# A nanobody interface on a DUF4926 domain from Entotheonella

## The target and its site

The target was a DUF4926 domain-containing protein from Entotheonella, of which this sequence may be a single domain: MMQKKPTCYDVVAVLQDVPDQGVKAGWVGTVVEVLDEDIFLVEFADTQGRTLLLPTLSGKKLLVLDALHAELTPV

The starting binder was a nanobody (VHH): QVQLQESGGGLVQPGGSLRLSCAASGSIVSKLTMGWYRQPPGKQREWVATITSRGRTYYADSVKGRFAISRDNAKNTVYLQMNDLKPEDTAVYYCNAREGEKSSWGQGTQVTVSS

Predicted complex (target, then binder):
């Protein structure tokens, strides 16, 4: 099954560390902008919804969590 | 490789304003995701503002309504207009440029807000 391409407002999990941008594998964030074919602006927020980081990440390092949910939920 | 040089920092009273500049060379700022970060004394570097290659702007909650990020493509420069400055805004401010996943950083400029 092919991995879904991230789009705006998808919830994504980080699959591997991105130390250059202060991001660790297992973090969950939200895509807020598509910047290039494979580059996404991802928001990571605290429990109060305040944005802590806004890294630019390759889609190859992201797993779309909404894609798993969408595949199981009828339209 | 992108090289970044910040300027415009200084000492200012609470309620005052400053404009930080980040001059870039080695790439065109309109094709990059540009940002400002700050490191308060004794604390970790924290995100402040971002302007993307598409021109959209994003702000940390602590600075919304007071700070404005912009760019001047003719000068290949990004700005941070800082208004209504508060003592908690005291930090070294760093410019950041992102080409895909790679980050480049400036050397930083000190902003001190003294009551």
């Amino acid at each position: 099954m092919m991995q879904k391409k991230p789009t705006c407002y998808d919830v994504v999990a980080v699959l591997q560390d991105v130390p250059d941008q202060g991001v660790k594998a297992g973090w969950v964030g939200t895509v807020v902008e598509v910047l290039d074919e494979d580059i996404f602006l991802v928001e990571f927020a605290d429990t109060q919804g305040r944005t802590l980081l806004l890294p630019t990440l390759s889609g190859k390092k992201l797993l779309v969590l909404d894609a798993l949910h969408a595949e199981l939920t009828p339209v | 490789q992108v090289q970044l040089q910040e300027s415009g920092g200084g000492l200012v009273q609470p309620g005052g304003s400053l404009r930080l500049s980040c001059a870039a060379s080695g790439s065109i700022v309109s094709k990059l995701t540009m940002g400002w970060y700050r490191q308060p004394p004794g604390k970790q570097r924290e995100w402040v503002a971002t302007i993307t290659s598409r021109g959209r702007t994003y702000y940390a909650d602590s600075v919304k309504g007071r700070f404005a990020i912009s760019r001047d493509n003719a000068k290949n420069t990004v700005y941070l207009q800082m208004n209504d400055l508060k003592p908690e805004d005291t930090a070294v401010y760093y410019c950041n440029a992102r080409e895909g996943e790679k980050s480049s950083w400036g050397q930083g400029t000190q902003v001190t807000v003294s009551s």

Residues are numbered sequentially along each chain, not by an antibody scheme. All structures and binding effects described here were predicted by computation, and none was measured.

The site ran from a strand carrying the target's Val32, Glu33 and Leu35, across a largely nonpolar stretch from Leu52 to Leu57, to a polar patch formed by Asp20, Gln21, Ser58 and Lys61. In the starting model, CDR2 gathered around target Glu33, framework Trp47 lay against target Thr51 and Leu54, and CDR3 reached the polar patch. Each variant introduced swaps into the reference, meaning the best binder so far, and was compared with it.

## CDR2 and CDR3 at opposite ends of the site

Thr52Asn/Ser103Gly underperformed the starting reference in silico by a wide margin. Binder Thr52 had hydrogen-bonded to target Glu33 while resting against it and Leu35, whereas Ser103 only grazed the target. No reliable complex was predicted for the variant. Asparagine lacks threonine's branched shape and methyl group, and may have fitted poorly beside the leucine.

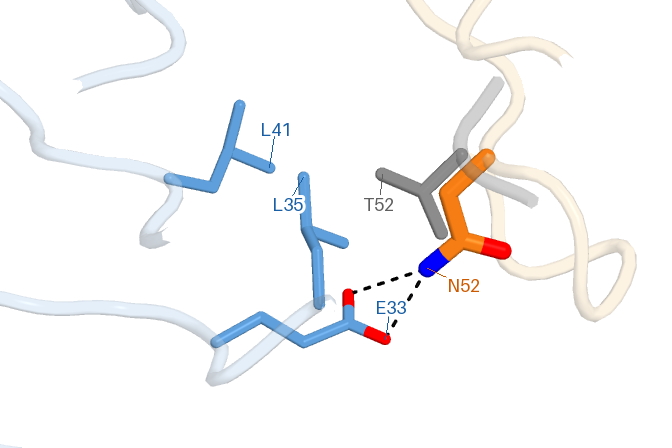
Thr52Asn near target Glu33, Leu35 and Leu41, with the old side chain in gray, the new in orange and target residues in blue. Each close-up shows one of several predicted models, with close polar atoms joined by dashes; the discussion ignores those that don't recur across predictions.

Arg98Met/Ser103Gly outperformed the reference in silico and replaced it. Binder Arg98 had hydrogen-bonded to target Gln21 and the Leu54 backbone. Methionine gave up those bonds and lay against target Gln21, Pro55 and Thr56, while framework Tyr37 gained contact with target Leu53 and a hydrogen bond to the Leu54 backbone. Position 103 stayed marginal. A flexible, uncharged chain plausibly suited this partly nonpolar surface.

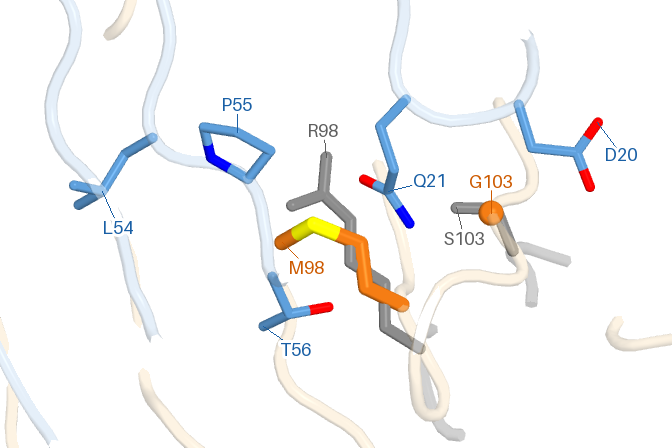
Arg98Met/Ser103Gly with target Asp20, Gln21, Leu54, Pro55 and Thr56.

Tyr58His/Gly103Ser also outperformed the reference in silico and was carried forward. Binder His58 kept tyrosine's hydrogen bond to target Glu33 and its contact with Val32, although the smaller ring no longer reached Leu41. The restored Ser103 settled against target Gln21. Either swap could have supplied the gain, and the reference now differed from the start by His58 and Met98.

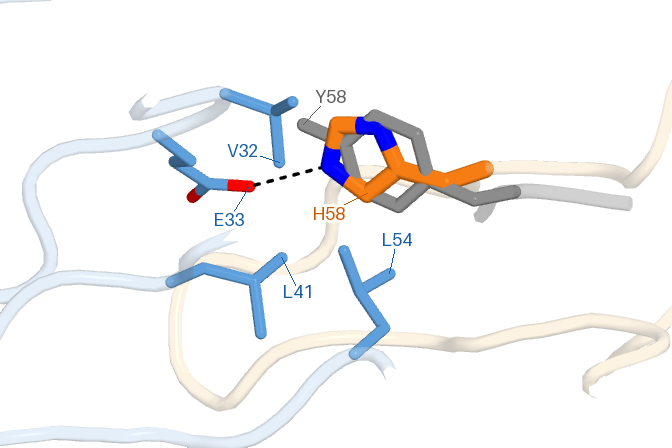
Tyr58His with target Val32, Glu33, Leu41 and Leu54.

With Ile28Pro/His58Tyr/Met98Arg, the design underperformed heavily in silico. Binder position 28 had no lasting target contact as either residue, and the other swaps restored the starting side chains. Arg98 again hydrogen-bonded to target Gln21 but lost Pro55. The framework also disengaged, Tyr37 from target Leu53 and Leu54, and Gln44 from target Leu52. Those losses offered a likely explanation, although proline might also have disturbed CDR1.

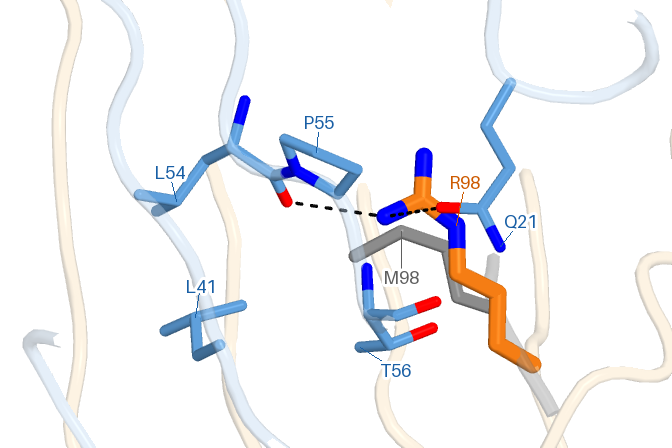
Met98Arg with target Gln21, Leu41, Leu54, Pro55 and Thr56.

Thr50Ala/Arg56Phe/Ser103Gly underperformed in silico. Binder position 50 remained at the fringe of target Leu54, Phe56 lay against target Glu33 as arginine had, and Gly103 largely lost touch with target Gln21. Phenylalanine offers a carboxylate neither positive charge nor a conventional hydrogen bond, which may have outweighed new contacts made by binder Arg54 and His58.

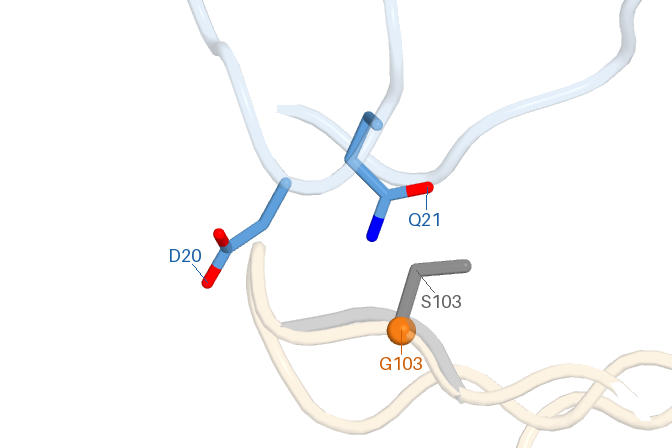
Ser103Gly with target Asp20 and Gln21.

## The acidic strand and the polar patch

Arg54Asp/His58Lys underperformed sharply in silico. Binder Arg54 had formed a salt bridge with target Glu33 and touched Leu35. The nanobody now adopted a different pose, with Asp54 close to the like-charged target Asp36. Binder Lys58 formed its own salt bridge to Glu33 but lost histidine's contact with Val32. Placing a carboxylate against an acidic strand was probably costly.

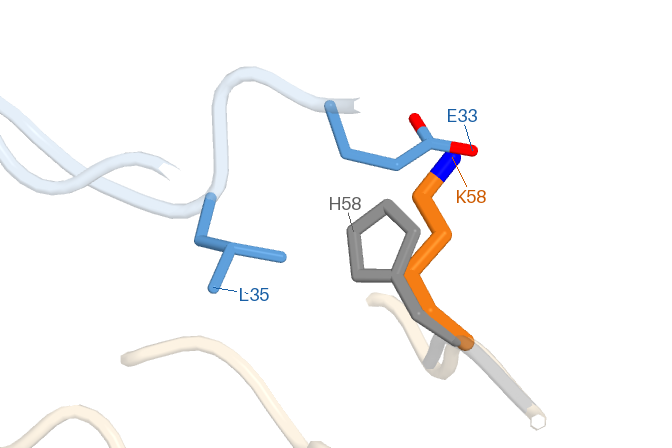
His58Lys with target Glu33 and Leu35, the earlier binder being laid onto the new pose.

A large shortfall followed Thr52Arg/Glu101Asp/Ser103Asp, which underperformed in silico. In an altered pose, binder Arg52 paired with target Glu33 and bonded to the Val34 and Leu35 backbone. Binder Glu101 had touched target Val18 and Leu57, hydrogen-bonded to Gln21 and Ser58, and formed a salt bridge with Lys61. The shorter aspartate managed only contact with target Lys60 and a backbone-mediated bond to Lys61, while Asp103 approached target Asp20. Keeping the charge at 101 was not enough in this combination.

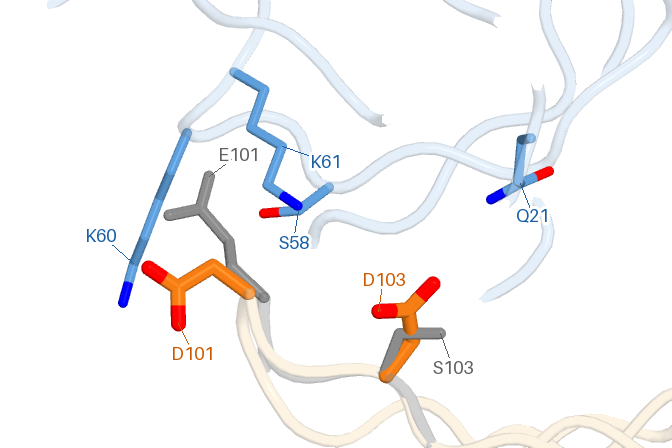
Glu101Asp/Ser103Asp with target Gln21, Ser58, Lys60 and Lys61, the earlier binder being laid onto the new pose.

Thr52Ile/Glu101Leu/Ser103Arg greatly underperformed the reference in silico, and no dependable pose emerged. Isoleucine could not reproduce binder Thr52's hydrogen bond to target Glu33, leucine could not pair with target Lys61, and arginine added bulk beside target Gln21. Any of these might have contributed.

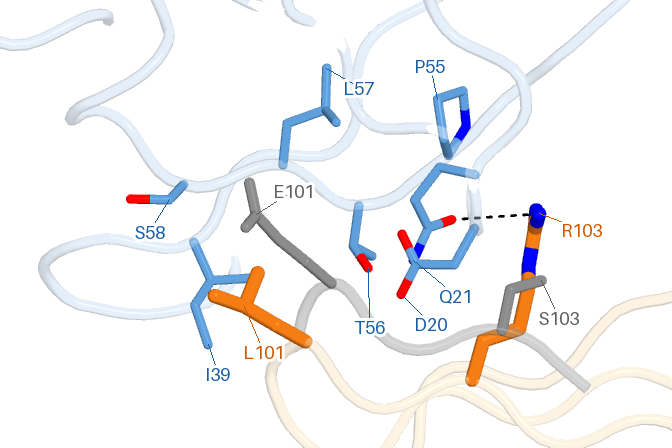
Glu101Leu/Ser103Arg with target Asp20, Gln21 and the Pro55 to Ser58 segment.

## The Pro55 surface and the flanking loops

His58Tyr/Met98Gln underperformed in silico. Binder Gln98 kept methionine's contacts with target Pro55 and Thr56 and added hydrogen bonds to Gln21 and the backbone of Leu54 and Thr56. Tyr58 reached target Leu41 and Leu54 again. However, framework Gln44 left target Leu52, and Trp47 lost its backbone bond to target Thr51. The added polar bonds may not have repaid the cost of shedding water or of loosening the framework.

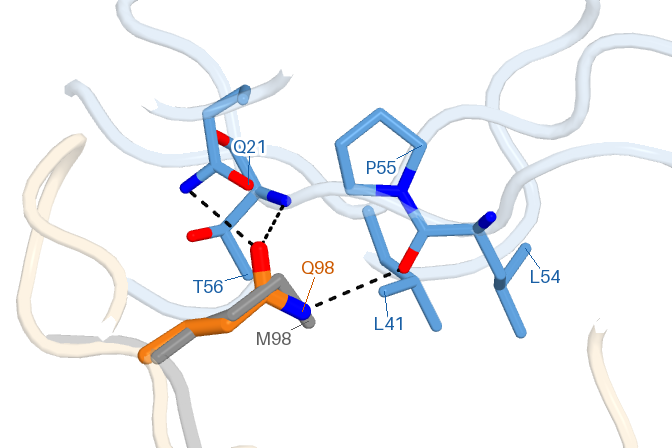
Met98Gln with target Gln21, Leu41, Leu54, Pro55 and Thr56.

The pair Ser53Ala/Lys102Pro underperformed markedly in silico and could not be placed with confidence. Binder Ser53 had only brushed target Leu35, and Lys102 target Asp20 and Gln21, so direct contacts did not explain the result. Proline restricts the backbone and might have reshaped CDR3 next to Glu101.

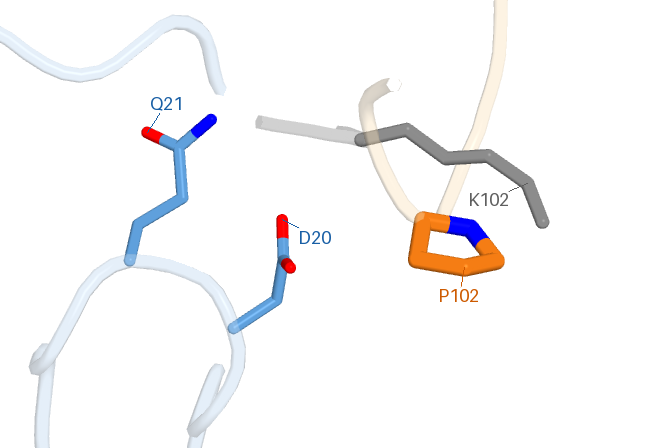
Lys102Pro with target Asp20 and Gln21.

Arg56Leu/His58Tyr/Met98Trp likewise underperformed by a wide margin in silico. Binder Trp98 met the same target residues as methionine, and Tyr58 still bonded to target Glu33. Leu56, however, scarcely reached that glutamate, and binder Thr52 lost its hydrogen bond to it, suggesting a weakened CDR2 edge. Framework Gln44 lost target Leu52, as it had in the other variants that restored Tyr58.

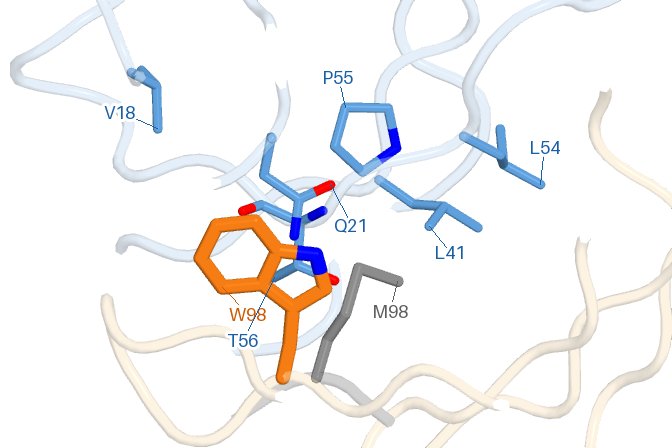
Met98Trp with target Val18, Gln21, Leu41, Leu54, Pro55 and Thr56.

For Thr52Gly/Gly100Asn, the design underperformed severely in silico, without a credible bound pose. Glycine at binder position 52 removed the side chain that had met target Glu33 and Leu35. Binder Gly100 had hydrogen-bonded through its backbone to target Thr56, and adding a side chain may have hindered that close approach.

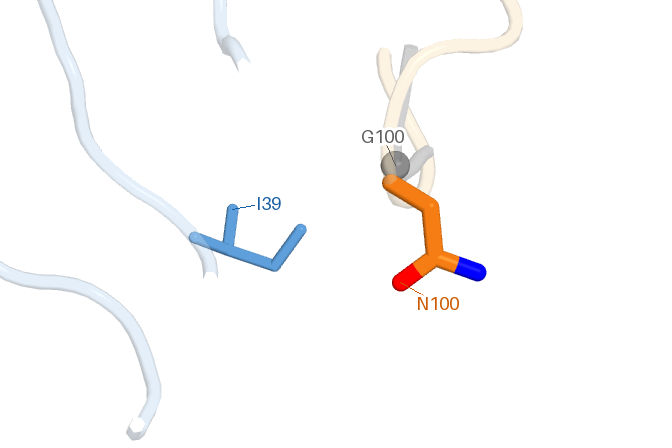
Gly100Asn with target Ile39.

## CDR2 around target Glu33 and Leu35

Thr52Ile/Arg56Lys roughly matched the reference in silico and was not adopted. Binder Ile52 lost the hydrogen bond to target Glu33 but stayed against it and Leu35, while Lys56 added a salt bridge to Glu33. The changes may have offset each other. Since isoleucine was tolerated here, the earlier shortfall of Thr52Ile/Glu101Leu/Ser103Arg more probably arose in CDR3.

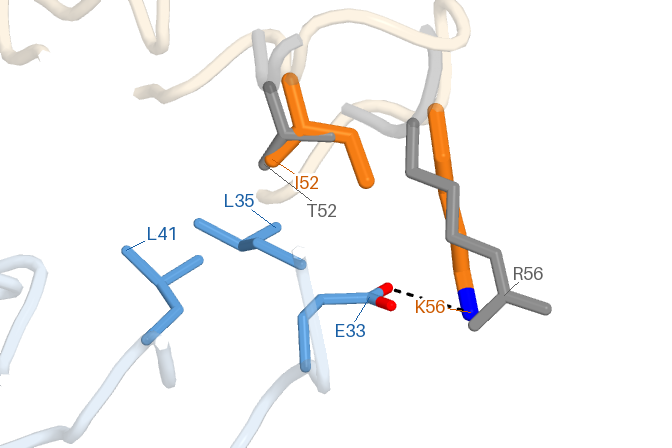
Thr52Ile/Arg56Lys with target Glu33, Leu35 and Leu41.

Thr33Asn/Thr52Val/Arg56His outperformed the reference in silico, and all three swaps were kept. Binder Asn33 touched target Thr56 as threonine had. Val52, which resembles threonine in shape but has no hydroxyl, retained only target Leu35, and His56 supplied a new hydrogen bond to target Glu33. Binder Arg54 exchanged its salt bridge for a bond to the target's Leu35 backbone. The loop appeared to divide its work, with valine facing the leucine and histidines facing the carboxylate, although no single swap could be credited.

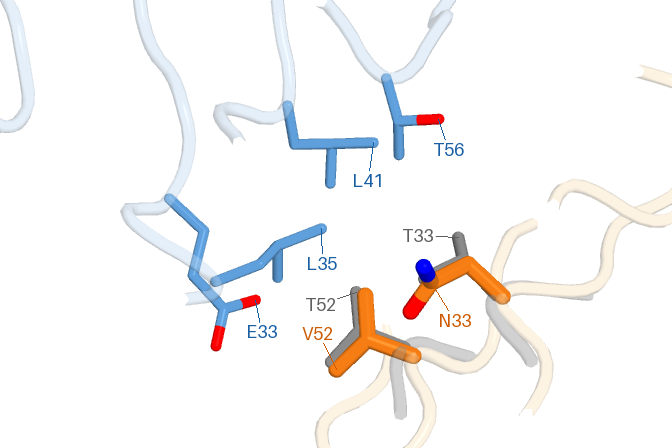
Thr52Val/Thr33Asn with target Glu33, Leu35, Leu41 and Thr56.

## CDR1 and CDR3 along target Thr56 to Lys61

Against this reference, Glu101Arg/Ser103Lys underperformed substantially in silico, and its placement was uncertain. Arginine reversed the charge that had paired binder Glu101 with target Lys61. Lysine added further positive charge where binder Ser103 had met target Gln21. Repulsion from Lys61 was a plausible cause.

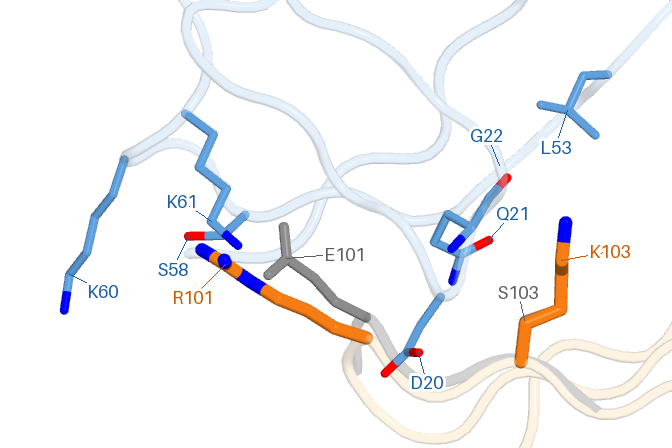
Glu101Arg/Ser103Lys laid onto the earlier design's pose, with target Asp20, Gln21, Ser58, Lys60 and Lys61.

Asn33Val/His56Arg/Met98Arg underperformed in silico by a large margin and yielded no trustworthy complex. The swaps changed the binder residue beside target Thr56, removed a histidine bonded to target Glu33, and returned a charge to the Pro55 surface. Both arginines had been accommodated in the starting design, so Val33 or the new combination may have been responsible.

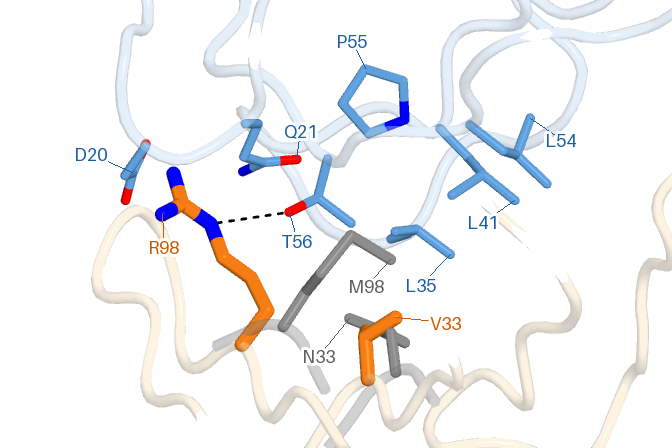
Met98Arg/Asn33Val with target Gln21, Leu41, Leu54, Pro55 and Thr56.

Arg54Asp/Gly100His/Glu101Leu also underperformed strongly in silico, with no well-defined pose. In the reference, these binder positions had bonded to the target's Leu35 backbone, Thr56 and Lys61, respectively. The variant brought an acid toward the acidic strand, enlarged the glycine and removed the lysine's charge partner, probably disturbing both ends of the interface.

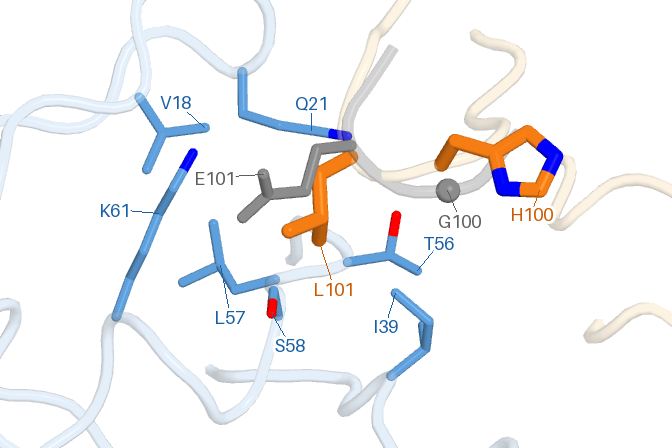
Glu101Leu/Gly100His laid onto the earlier design's pose, with target Val18, Gln21 and Thr56 to Ser58, plus Lys61.

With Asn33Arg/Arg54Lys, the binder underperformed far below the reference in silico. Binder Arg33 kept target Thr56 and extended to Leu41 and the Leu54 backbone, while Lys54 bonded to the backbone of target Val34 instead of Leu35. Elsewhere, binder Glu46 lost its salt bridge to target Arg50, and Glu101 lost target Val18 and its backbone bond to Gln21. The long arginine may have gained local contacts by unseating more distant ones.

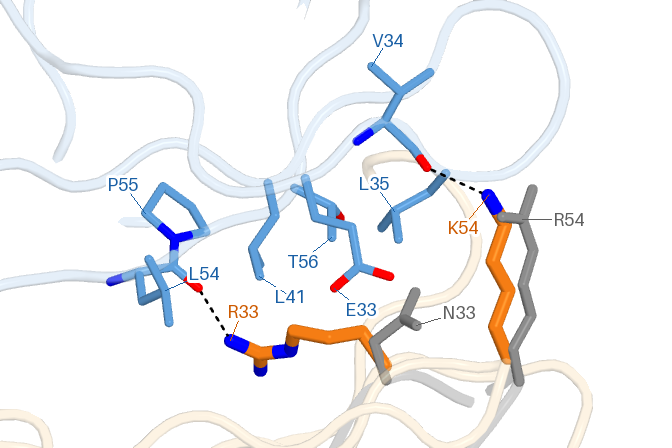
Asn33Arg/Arg54Lys with target Glu33, Val34, Leu35, Leu41, Leu54 and Thr56.

His56Asn/Glu101Arg underperformed considerably in silico, and no bound arrangement was predicted with confidence. Asparagine can donate a hydrogen bond but might not reach target Glu33 as binder His56 had. Arg101 again set a positive charge where the partner of target Lys61 had been, making it the likelier cause, though it was never tested alone.

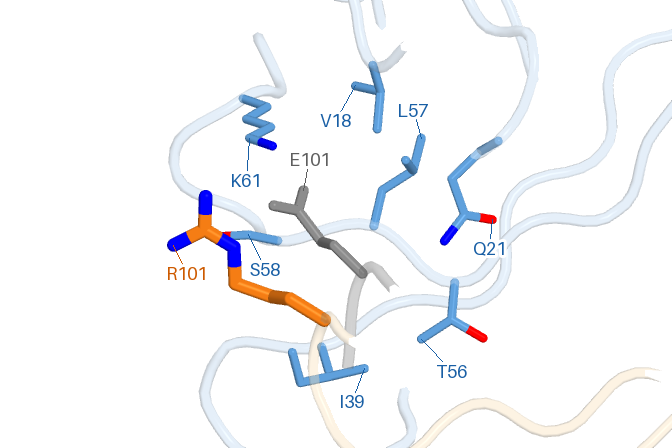
Glu101Arg with target Val18, Gln21, Thr56, Leu57, Ser58 and Lys61.

## What the predictions favor

The best design overall carried Thr33Asn/Thr52Val/Arg56His/Tyr58His/Arg98Met. It far outperformed the start in silico and had a confidently predicted interface.

Its sequence was: QVQLQESGGGLVQPGGSLRLSCAASGSIVSKLNMGWYRQPPGKQREWVATIVSRGHTHYADSVKGRFAISRDNAKNTVYLQMNDLKPEDTAVYYCNAMEGEKSSWGQGTQVTVSS

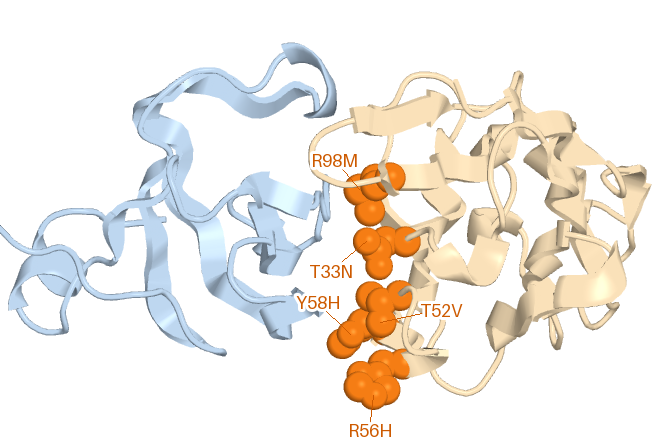
The whole final complex, with the target in pale blue, the binder in pale orange and side chains that differ from the start as orange spheres.

Along the target's acidic strand, the predictions favored compact hydrogen-bond donors for Glu33, supplied by binder His56 and His58, together with Arg54 reaching the backbone. Binder position 52 appeared to need a beta-branched side chain against target Leu35, and its hydroxyl was dispensable when a neighbor engaged Glu33.

In the center, the preferred arrangement placed flexible, nonpolar Met98 over target Pro55 and a modest side chain at binder position 33 beside target Thr56. Framework Tyr37, Gln44, Glu46 and Trp47 held the target's Arg50 to Leu54 stretch. In CDR3, the models favored Gly100 against target Thr56, a small serine at 103 beside target Gln21, and Glu101, whose length and charge suited target Ser58 and Lys61. Every variant that replaced Gly100 or Glu101 fell far behind.

Because swaps always came in groups, these preferences remain inferences. The predictions argued against acids near target Asp20 or Asp36, positive charge facing target Lys61, purely nonpolar residues at binder position 56, proline at 102, and extra local bonds gained at the expense of the framework's contacts.